The target was TsaE, a tRNA threonylcarbamoyladenosine biosynthesis protein from Betaproteobacteria: MAKTLETLKQHCRQEADTACLAKHLAASISGFIEQNPLGHLNISLVGNLGAGKTTFARHLIQSMGHLGKVKSPTYTLCEPYSLKTKRSAYTAHHFDLYRMREPLEWQEVGFAEYFDIPGFCLVEWPEKAEGSLPPFDLEIELMAGTDENERIITINAFLNDGLYVLNHLKKTLSK

The starting design was a 64-residue minibinder: MSEEEEREYQAERQRLVEAGKAVGEAIIAIGDADEEVRERLERILRRLARRLKALEQAHREASQ

Here is the predicted structure of the unmutated complex.
């Protein structure tokens, strides 16, 4: 199902704008989990090589309280981050499927269970799985703009939980 | 689905949600004071999440 329920498009003229968008998205995701402590979100992160996907993932995960480095898990395919809200704990699983050899490898190595636990999966290069992943709630697309640090970031919601998060994000950005 | 079956589903769903909230709060309360207890609570939270998803899936299938 690829029907878009809602879209947000942001022109980020510099990295600080991109970081600000990631921070607000982090707050919206954390708020969703605070209200739904058993909930799970599947989020795709798409864009060409060099579009800034890993930089966005770093801003997002660090805005949720992670104090360490965030690097793309290109060889391990997945990196977990233990995170918390005021009232619960959750896990962010950062996937990079770029080097995945076959579309179903992610199941064969045992990652399927990560898509059922409280928190979210953030998936770079989801097309490498050729549609075998669980449905996405949100898609974050990064496109380079005219200037070096300019990004055009489009966030699409496909399912009701993604719509909830995107609508919350829109409200916080309009303030 | 009958009205009674829907009420039973909603009651069970609510019990799981409330249990998840309580376990989540326990995880936060214990923090780093006892890592083994925290890890066991985290496993319980994941089990509750899987049960809720299974309940919701069965309900969707019964409602089709």
């Amino acid at each position: 199902m690829a029907k878009t329920l809602e879209t947000l498009k942001q022109h980020c003229r510099q990295e600080a704008d991109t970081a600000c968008l990631a921070k607000h998205l982090a707050a919206s995701i954390s708020g969703f989990i605070e209200q739904n402590p058993l909930g799970h979100l599947n989020i795709s992160l798409v864009g060409n090589l060099g579009a800034g996907k890993t930089t966005f993932a770093r801003h997002l995960i660090q805005s949720m309280g992670h104090l360490g480095k965030v690097k793309s898990p290109t060889y391990t395919l997945c990196e977990p981050y233990s995170l918390k809200t005021k009232r619960s704990a959750y896990t962010a699983h950062h996937f990079d499927l770029y080097r995945m050899r076959e579309p179903l490898e992610w199941q064969e190595v045992g990652f399927a269970e990560y898509f059922d636990i409280p928190g979210f999966c953030l998936v770079e290069w989801p097309e490498k799985a050729e549609g075998s992943l669980p449905p996405f709630d949100l898609e974050i697309e990064l496109m380079a703009g005219t200037d070096e640090n300019e990004r055009i970031i489009t966030i699409n919601a496909f399912l009701n939980d993604g719509l909830y998060v995107l609508n919350h994000l829109k409200k916080t950005l309009s303030k | 689905m009958s009205e009674e079956e829907e009420r039973e589903y909603q009651a069970e769903r609510q019990r799981l949600v409330e249990a998840g909230k309580a376990v989540g709060e326990a995880i936060i309360a214990i923090g780093d004071a006892d890592e083994e207890v925290r890890e066991r609570l985290e496993r319980i939270l994941r089990r509750l999440a899987r049960r809720l998803k299974a309940l919701e899936q069965a309900h969707r299938e019964a409602s089709q």

The binder laid two helices across a site made largely of target loops. Helix 1 met the target's Pro37 and the stretch from Lys84 to Ala89, while helix 2 covered its Leu38 and reached the segment from Glu113 to Pro118. All structures and binding outcomes described here were predicted by computer, and none came from an assay. Each mutant was built on the best design so far, called the template, and compared with it.

The first mutant was Glu25→Lys/Arg50→Tyr. In the starting design, Glu25 made a backbone-to-backbone hydrogen bond with target Arg87, and Arg50 formed a salt bridge with target Glu113. The pair was a large loss for predicted binding. No reliable complex emerged, and the template was kept. Lysine would put a positive charge beside an arginine, and tyrosine cannot form a salt bridge, so either replacement could have been responsible.

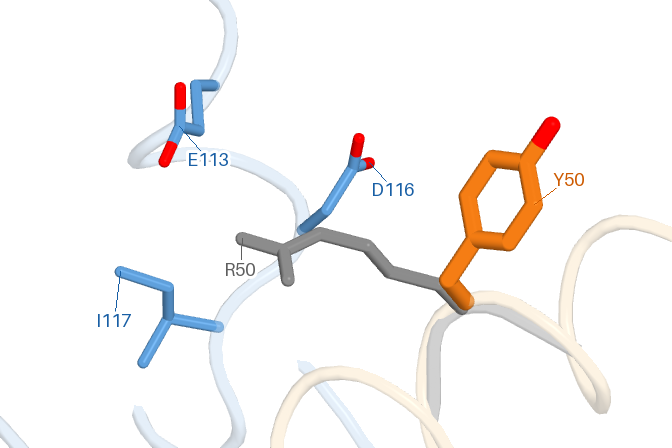
Arg50→Tyr near target Glu113, Asp116 and Ile117, with the old side chain gray, the new one orange and the target's residues blue. These views use one predicted model apiece and draw its polar contacts as dashes; the text goes by what most predictions agree on, which may be fewer bonds.

Next came Lys21→Trp/Leu45→Tyr. Lys21 on helix 1 had rested against target Pro37, and Leu45 on helix 2 against target Leu38 and Pro118. The predicted consequence was strengthened binding, and this mutant became the template. Trp21 lay against the target's Gln35, Pro37 and Arg87 and hydrogen-bonded to the backbone of its Glu34. Tyr45 kept the leucine's contacts, added target Ala89, and hydrogen-bonded to the backbone at Pro37 and Ala89. Elsewhere on the binder, Val17 now met Pro37, and Glu25 traded its backbone bond for packing and a salt bridge with Arg87. Aromatic rings suit proline and arginine neighbors, but this mutant alone could not show which ring helped.

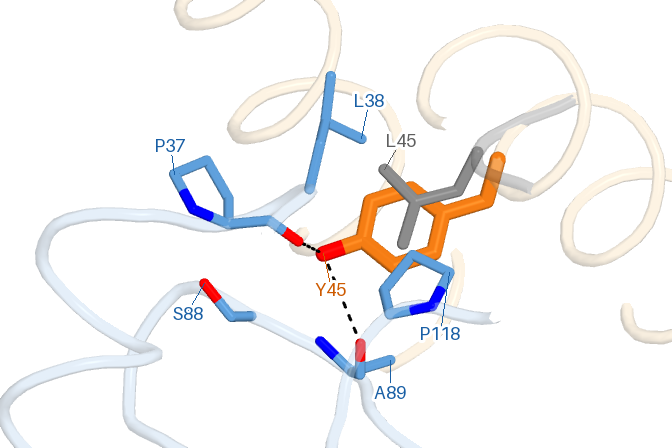
Leu45→Tyr among target Pro37, Leu38, Ser88, Ala89 and Pro118.

Glu25→Lys/Leu52→Ile altered the glutamate now paired with target Arg87 and a leucine that touched target Leu38. Following these replacements, predicted binding was sharply reduced. The binder could not be placed with any certainty. Charge reversal beside Arg87 was the suspect shared with the first mutant, although isoleucine, which branches close to the backbone, might also have fitted poorly.

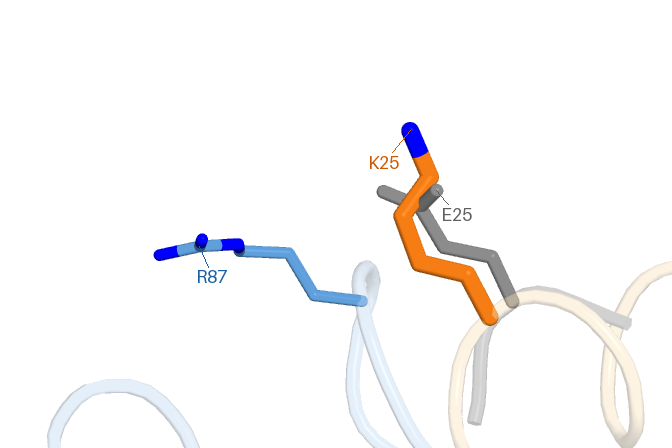
Glu25→Lys beside target Arg87.

Ile28→Tyr changed a single helix 1 residue, one that nestled against the target's Lys84, Arg87 and Ser88. It was a major loss for modelled binding, leaving no trustworthy arrangement of the two chains. The space along this target loop was probably shaped for a compact branched side chain, and a long, flat ring may not have fitted it.

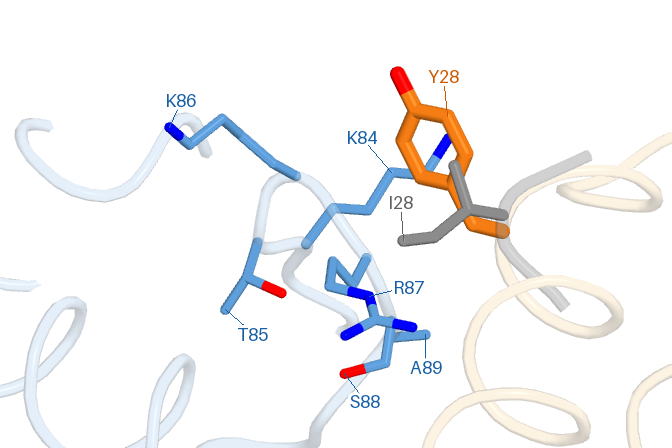
Ile28→Tyr along the target stretch from Lys84 to Ala89.

In Leu16→Gln/Ala49→Gly, the binder's Leu16 had only grazed target Leu38, whereas Ala49 had sat snugly against target Leu38 and Pro118. The computed consequence was weakened binding, so the template stayed. Gln16 remained as marginal as the leucine, and Gly49 merely brushed Leu38, Asp116 and Pro118. The missing methyl group was the likelier cause, since it had filled space at the interface and glycine also tends to destabilize helices.

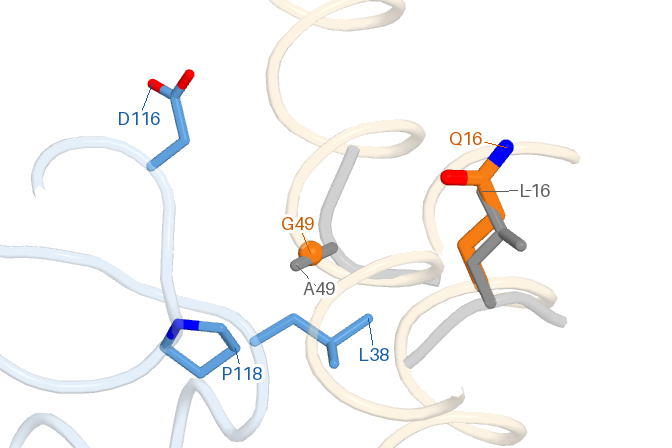
Ala49→Gly and Leu16→Gln with target Leu38, Asp116 and Pro118.

Leu16→Ser/Ala49→Val revisited the same positions, one at the fringe of target Leu38 and one tucked against Leu38 and Pro118. With these replacements, binding was predicted to be greatly reduced. No dependable binding mode was found. Valine may have been too wide where the helix approached the target closely, though an effect of Ser16 could not be excluded.

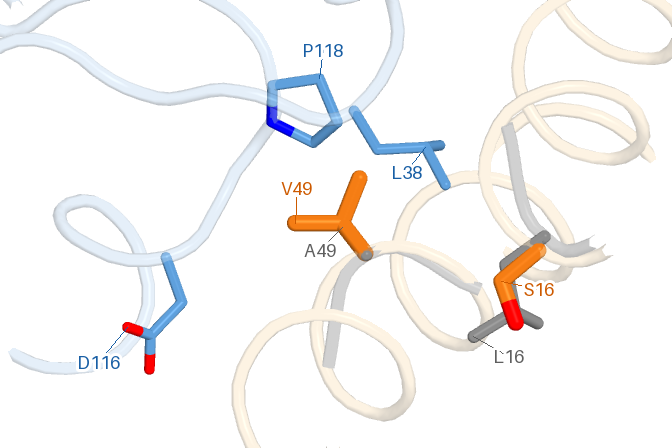
Ala49→Val and Leu16→Ser, overlaid on the template's pose, with target Leu38, Asp116 and Pro118.

Gly24→Ala/Ile28→Val involved two residues one turn apart on helix 1. Gly24 lay in slight contact with target Arg87 and Ala89, and Ile28 leaned on Lys84, Arg87 and Ser88. The combination was a heavy loss for predicted binding, and the complex was no longer well defined. A methyl group added at position 24 could have held the helix off the loop, while one removed at position 28 could have loosened the fit.

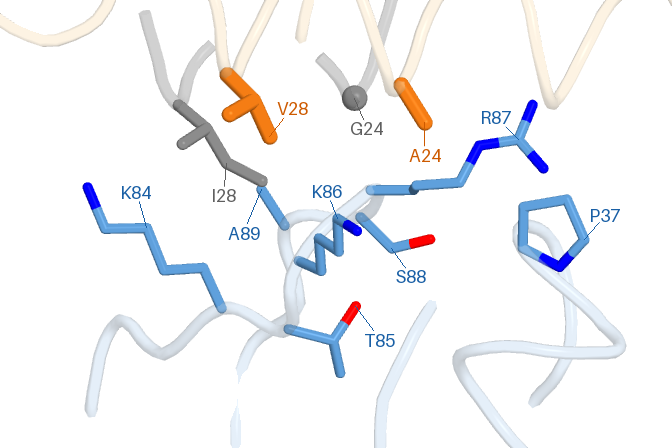
Ile28→Val and Gly24→Ala with target Pro37 and the stretch from Lys84 to Ala89.

Glu3→Pro/Leu52→Ala combined a position near the binder's N terminus, which had no lasting contact with the target, and one that touched target Leu38. The modelled consequence was strengthened binding, and both replacements entered the template. Pro3 stayed clear of the target, Ala52 still reached Leu38, and the binder's Tyr45 gained packing against target Pro37. A smaller residue at position 52 may have let helix 2 settle more comfortably. Proline is also well tolerated at the start of a helix, however, and the two effects were not separated.

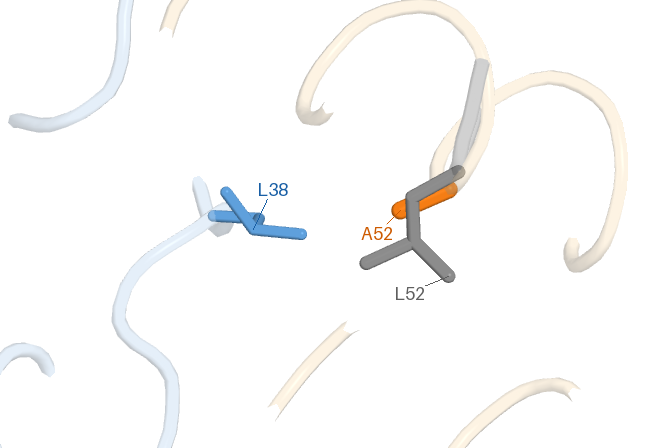
Leu52→Ala next to target Leu38.

Glu25→Asp shortened the side chain that both lay along target Arg87 and formed a salt bridge with it. Following this replacement, predicted binding was reduced. Asp25 kept the salt bridge but lost the packing. Negative charge therefore seemed to be only part of the requirement, with the extra methylene of glutamate supplying useful contact against the arginine.

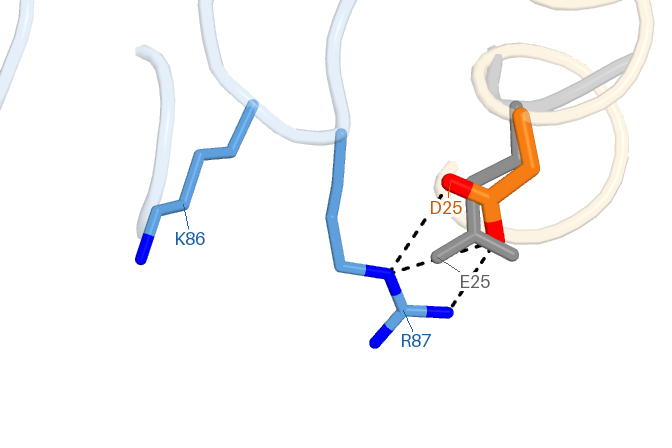
Glu25→Asp near target Lys86 and Arg87.

Arg13→Gln/Gly20→Ala moved to an earlier part of helix 1, where Arg13 hydrogen-bonded to target Asn36 and Gly20 skimmed target Pro37 and Leu38. This was a large loss for computed binding. The binder adopted a different pose, in which neither new residue kept a steady hold on the target. Glutamine may have been too short to reach Asn36, or alanine may have obstructed a close approach that glycine allowed.

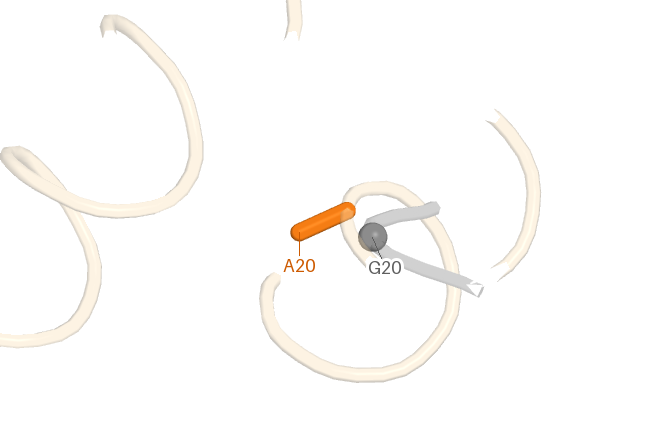
Gly20→Ala, with the template overlaid on the mutant's pose and no target residue near enough to draw.

Arg46→Gly removed a long helix 2 side chain that had lain against target Ile117. The expected consequence was greatly weakened binding. Gly46 made no stable contact with the target, and renewed packing between the binder's Tyr45 and target Ala89 did not compensate. The arginine's hydrocarbon stem had probably served as a cover for Ile117, and a glycine in mid-helix may have added unwanted flexibility.

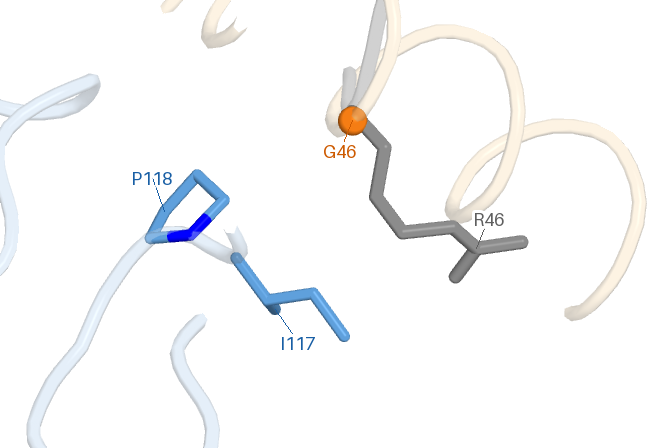
Arg46→Gly near target Ile117 and Pro118.

Trp21→Ile/Ile28→Leu changed two well-connected residues of helix 1. Trp21 spanned the target's Gln35, Pro37 and Arg87 and bonded to the Glu34 backbone, while Ile28 met Lys84, Arg87 and Ser88. After these replacements, modelled binding was severely reduced, with no credible placement of the binder. Isoleucine offers neither the breadth of tryptophan nor its hydrogen-bond donor, and leucine branches at a different carbon from isoleucine. Both changes might have hurt, even though both kept the positions hydrophobic.

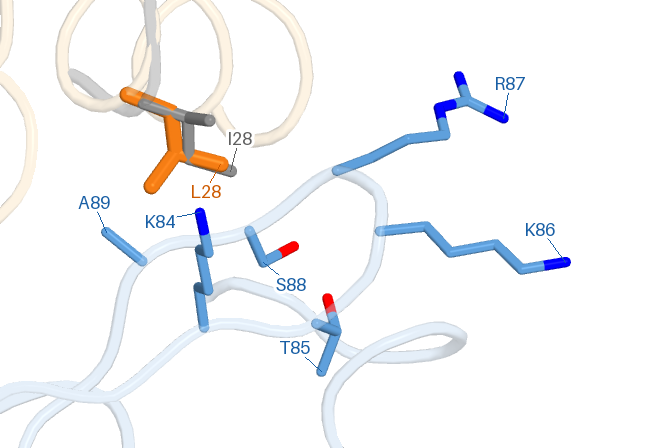
Ile28→Leu along the target stretch from Lys84 to Ala89.

Ile27→Leu made the same exchange of isomers one position earlier, where the side chain touched target Ala89. It was predicted to be essentially binding-neutral, and the template retained isoleucine. Leu27 met Ala89 just as its predecessor had, which suggested that this contact needed some hydrophobic surface but was not particular about branching.

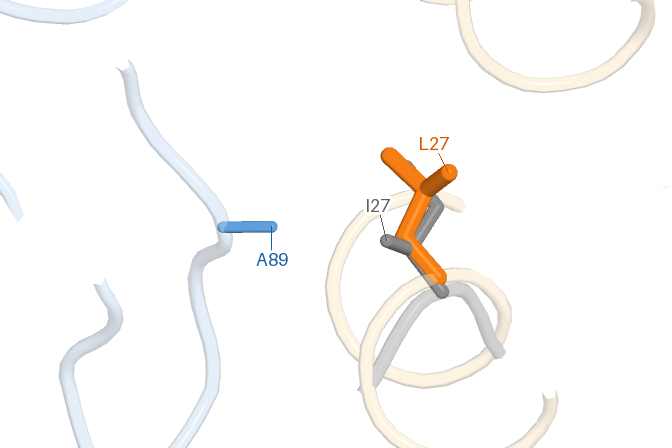
Ile27→Leu beside target Ala89.

Tyr45→Leu restored the starting residue on helix 2. The tyrosine had been packed against the target's Pro37, Leu38 and Pro118, with hydrogen bonds to the backbone of Pro37 and Ala89. The predicted consequence was strengthened binding, and this mutant became the template. Leu45 touched only Leu38 and Pro118, so the contacts alone did not explain the gain. Perhaps the tyrosine's hydrogen bonds had not repaid the cost of burying its hydroxyl group. The result also pointed to Trp21 as the useful half of the earlier Lys21→Trp/Leu45→Tyr pair.

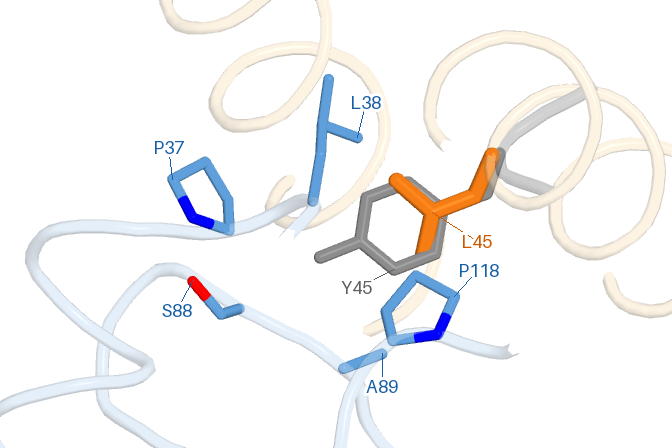
Tyr45→Leu among target Pro37, Leu38, Ser88, Ala89 and Pro118.

Gly24→Glu/Leu45→Ile changed the glycine that grazed target Arg87 and Ala89, along with the leucine resting on target Leu38 and Pro118. Following these replacements, computed binding was drastically reduced. The prediction did not settle on a reliable complex. Although glutamate might seem a natural partner for Arg87, position 24 may have had no room for a side chain, as the Gly24→Ala mutant had also hinted. The altered branching of Ile45 was another possible cause.

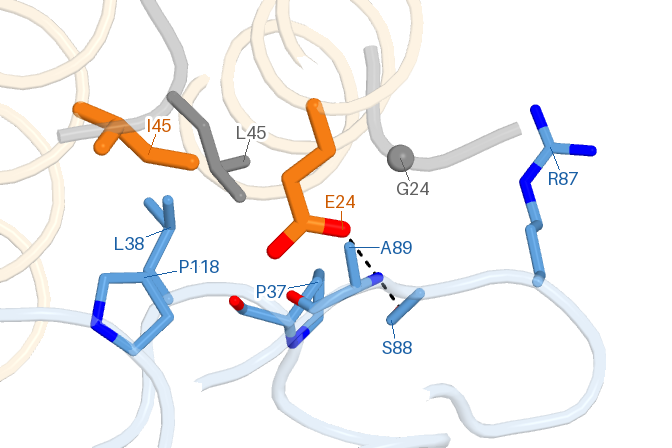
Leu45→Ile and Gly24→Glu with target Pro37, Leu38, Arg87, Ser88, Ala89 and Pro118.

Trp21→Glu replaced only the tryptophan, whose ring touched target Gln35, Pro37 and Arg87 and donated a hydrogen bond to the backbone of target Glu34. It was a large loss for predicted binding, and no convincing pose remained. Glutamate could reproduce neither the broad packing nor the bond. Any attraction to Arg87 was apparently insufficient, and the new charge may have been unwelcome near Glu34.

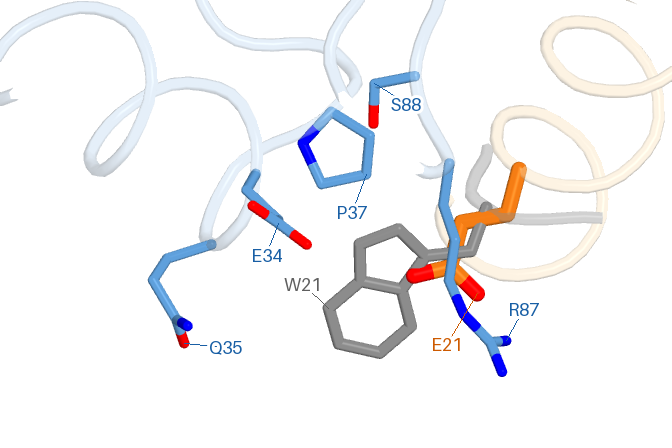
Trp21→Glu with target Glu34, Gln35, Pro37, Arg87 and Ser88.

Glu25→Arg/Ala49→Thr altered the salt-bridge partner of target Arg87 and the alanine seated on target Leu38 and Pro118. The modelled consequence was much weakened binding. Arg25 still lay against Arg87, but this now brought two positive charges together. Thr49 kept the alanine's contacts while introducing a branched, polar group into a nonpolar spot. Repulsion was the more visible problem and agreed with both Glu25→Lys mutants, though the threonine may have contributed.

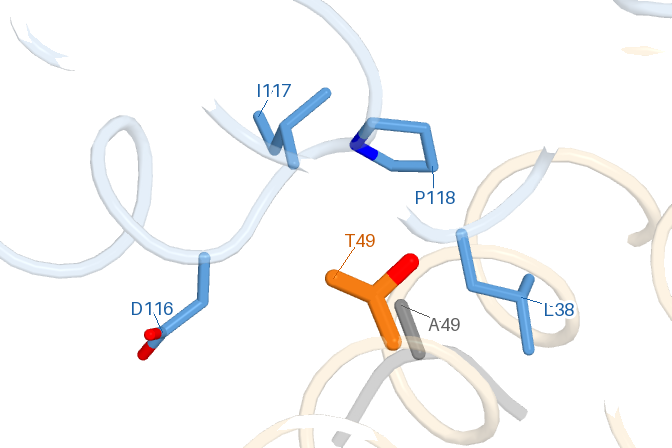
Ala49→Thr with target Leu38, Asp116, Ile117 and Pro118.

Arg46→Trp put an aromatic ring in place of the arginine lying on target Ile117. Following this replacement, predicted binding was practically unaltered, and arginine stayed in the template. Trp46 covered Ile117 as well. Taken with the glycine mutant, this suggested that the position needed a substantial side chain and that a positive charge was dispensable.

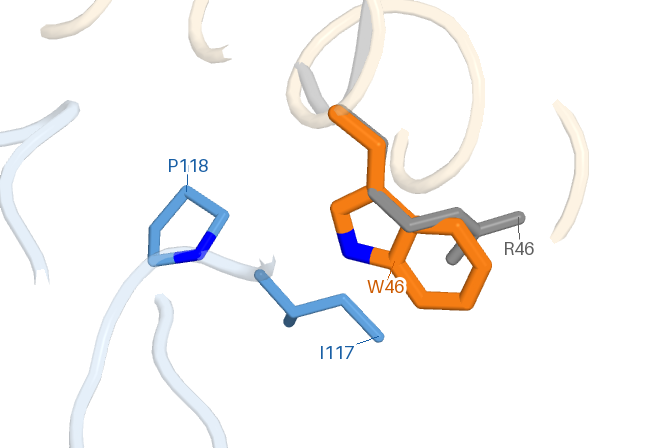
Arg46→Trp near target Ile117 and Pro118.

Ala49→Ile/Ala52→Val enlarged two alanines on helix 2, both touching target Leu38, with Ala49 also against Pro118. The pair was a severe loss for expected binding, and the binder had no well-supported position on the target. Two side chains branching next to the backbone probably crowded Leu38. Every mutant with such a residue at either position had fared poorly, although each had carried a second replacement.

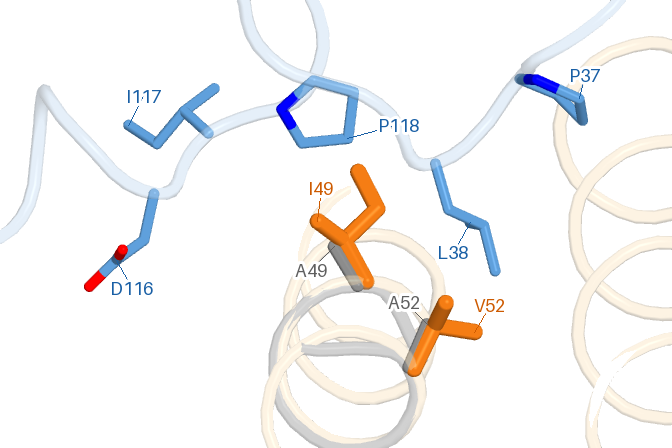
Ala49→Ile and Ala52→Val, overlaid on the template's pose, with target Pro37, Leu38, Asp116, Ile117 and Pro118.

The best design overall was the template obtained with Tyr45→Leu: MSPEEEREYQAERQRLVEAGWAVGEAIIAIGDADEEVRERLERILRRLARRAKALEQAHREASQ

It differed from the starting design by Glu3→Pro/Lys21→Trp/Leu52→Ala and was predicted to bind far better, through a confidently modelled interface.

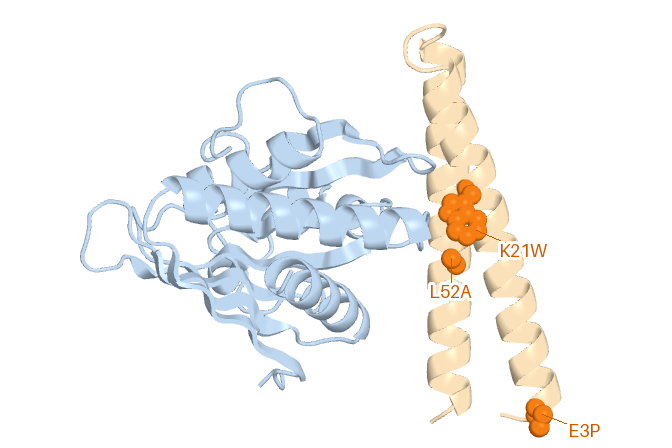
The whole final complex, with the target pale blue, the binder pale orange and the side chains that differ from the start as orange spheres.

On helix 1, the predictions favored tryptophan at position 21, spreading over target Gln35, Pro37 and Arg87 and bonding to the Glu34 backbone, with the binder's Val17 also against Pro37. They favored glutamate at 25, for both its charge and its reach toward target Arg87, and isoleucine at 28, against target Lys84, Arg87 and Ser88. Either isoleucine or leucine served at 27.

On helix 2, they favored a nonpolar surface around target Leu38 and Pro118, built from leucines at 45 and 48 and alanines at 49 and 52. Position 46 needed enough bulk to cover target Ile117, whether from arginine or tryptophan, and the binder's Lys53 formed a salt bridge with target Asp116.

The clearest things to avoid, according to single replacements, were glutamate at 21, aspartate at 25, tyrosine at 28 and glycine at 46, and tyrosine was a poorer choice than leucine at 45. Paired replacements argued, less decisively, against positive charge at 25, side chains in place of the glycines at 20 and 24, departures from alanine at 49, and valine or isoleucine at 52. Overall, the predictions favored one broad aromatic residue on target Pro37, an acidic partner for target Arg87, and small side chains where the helices ran closest to the target.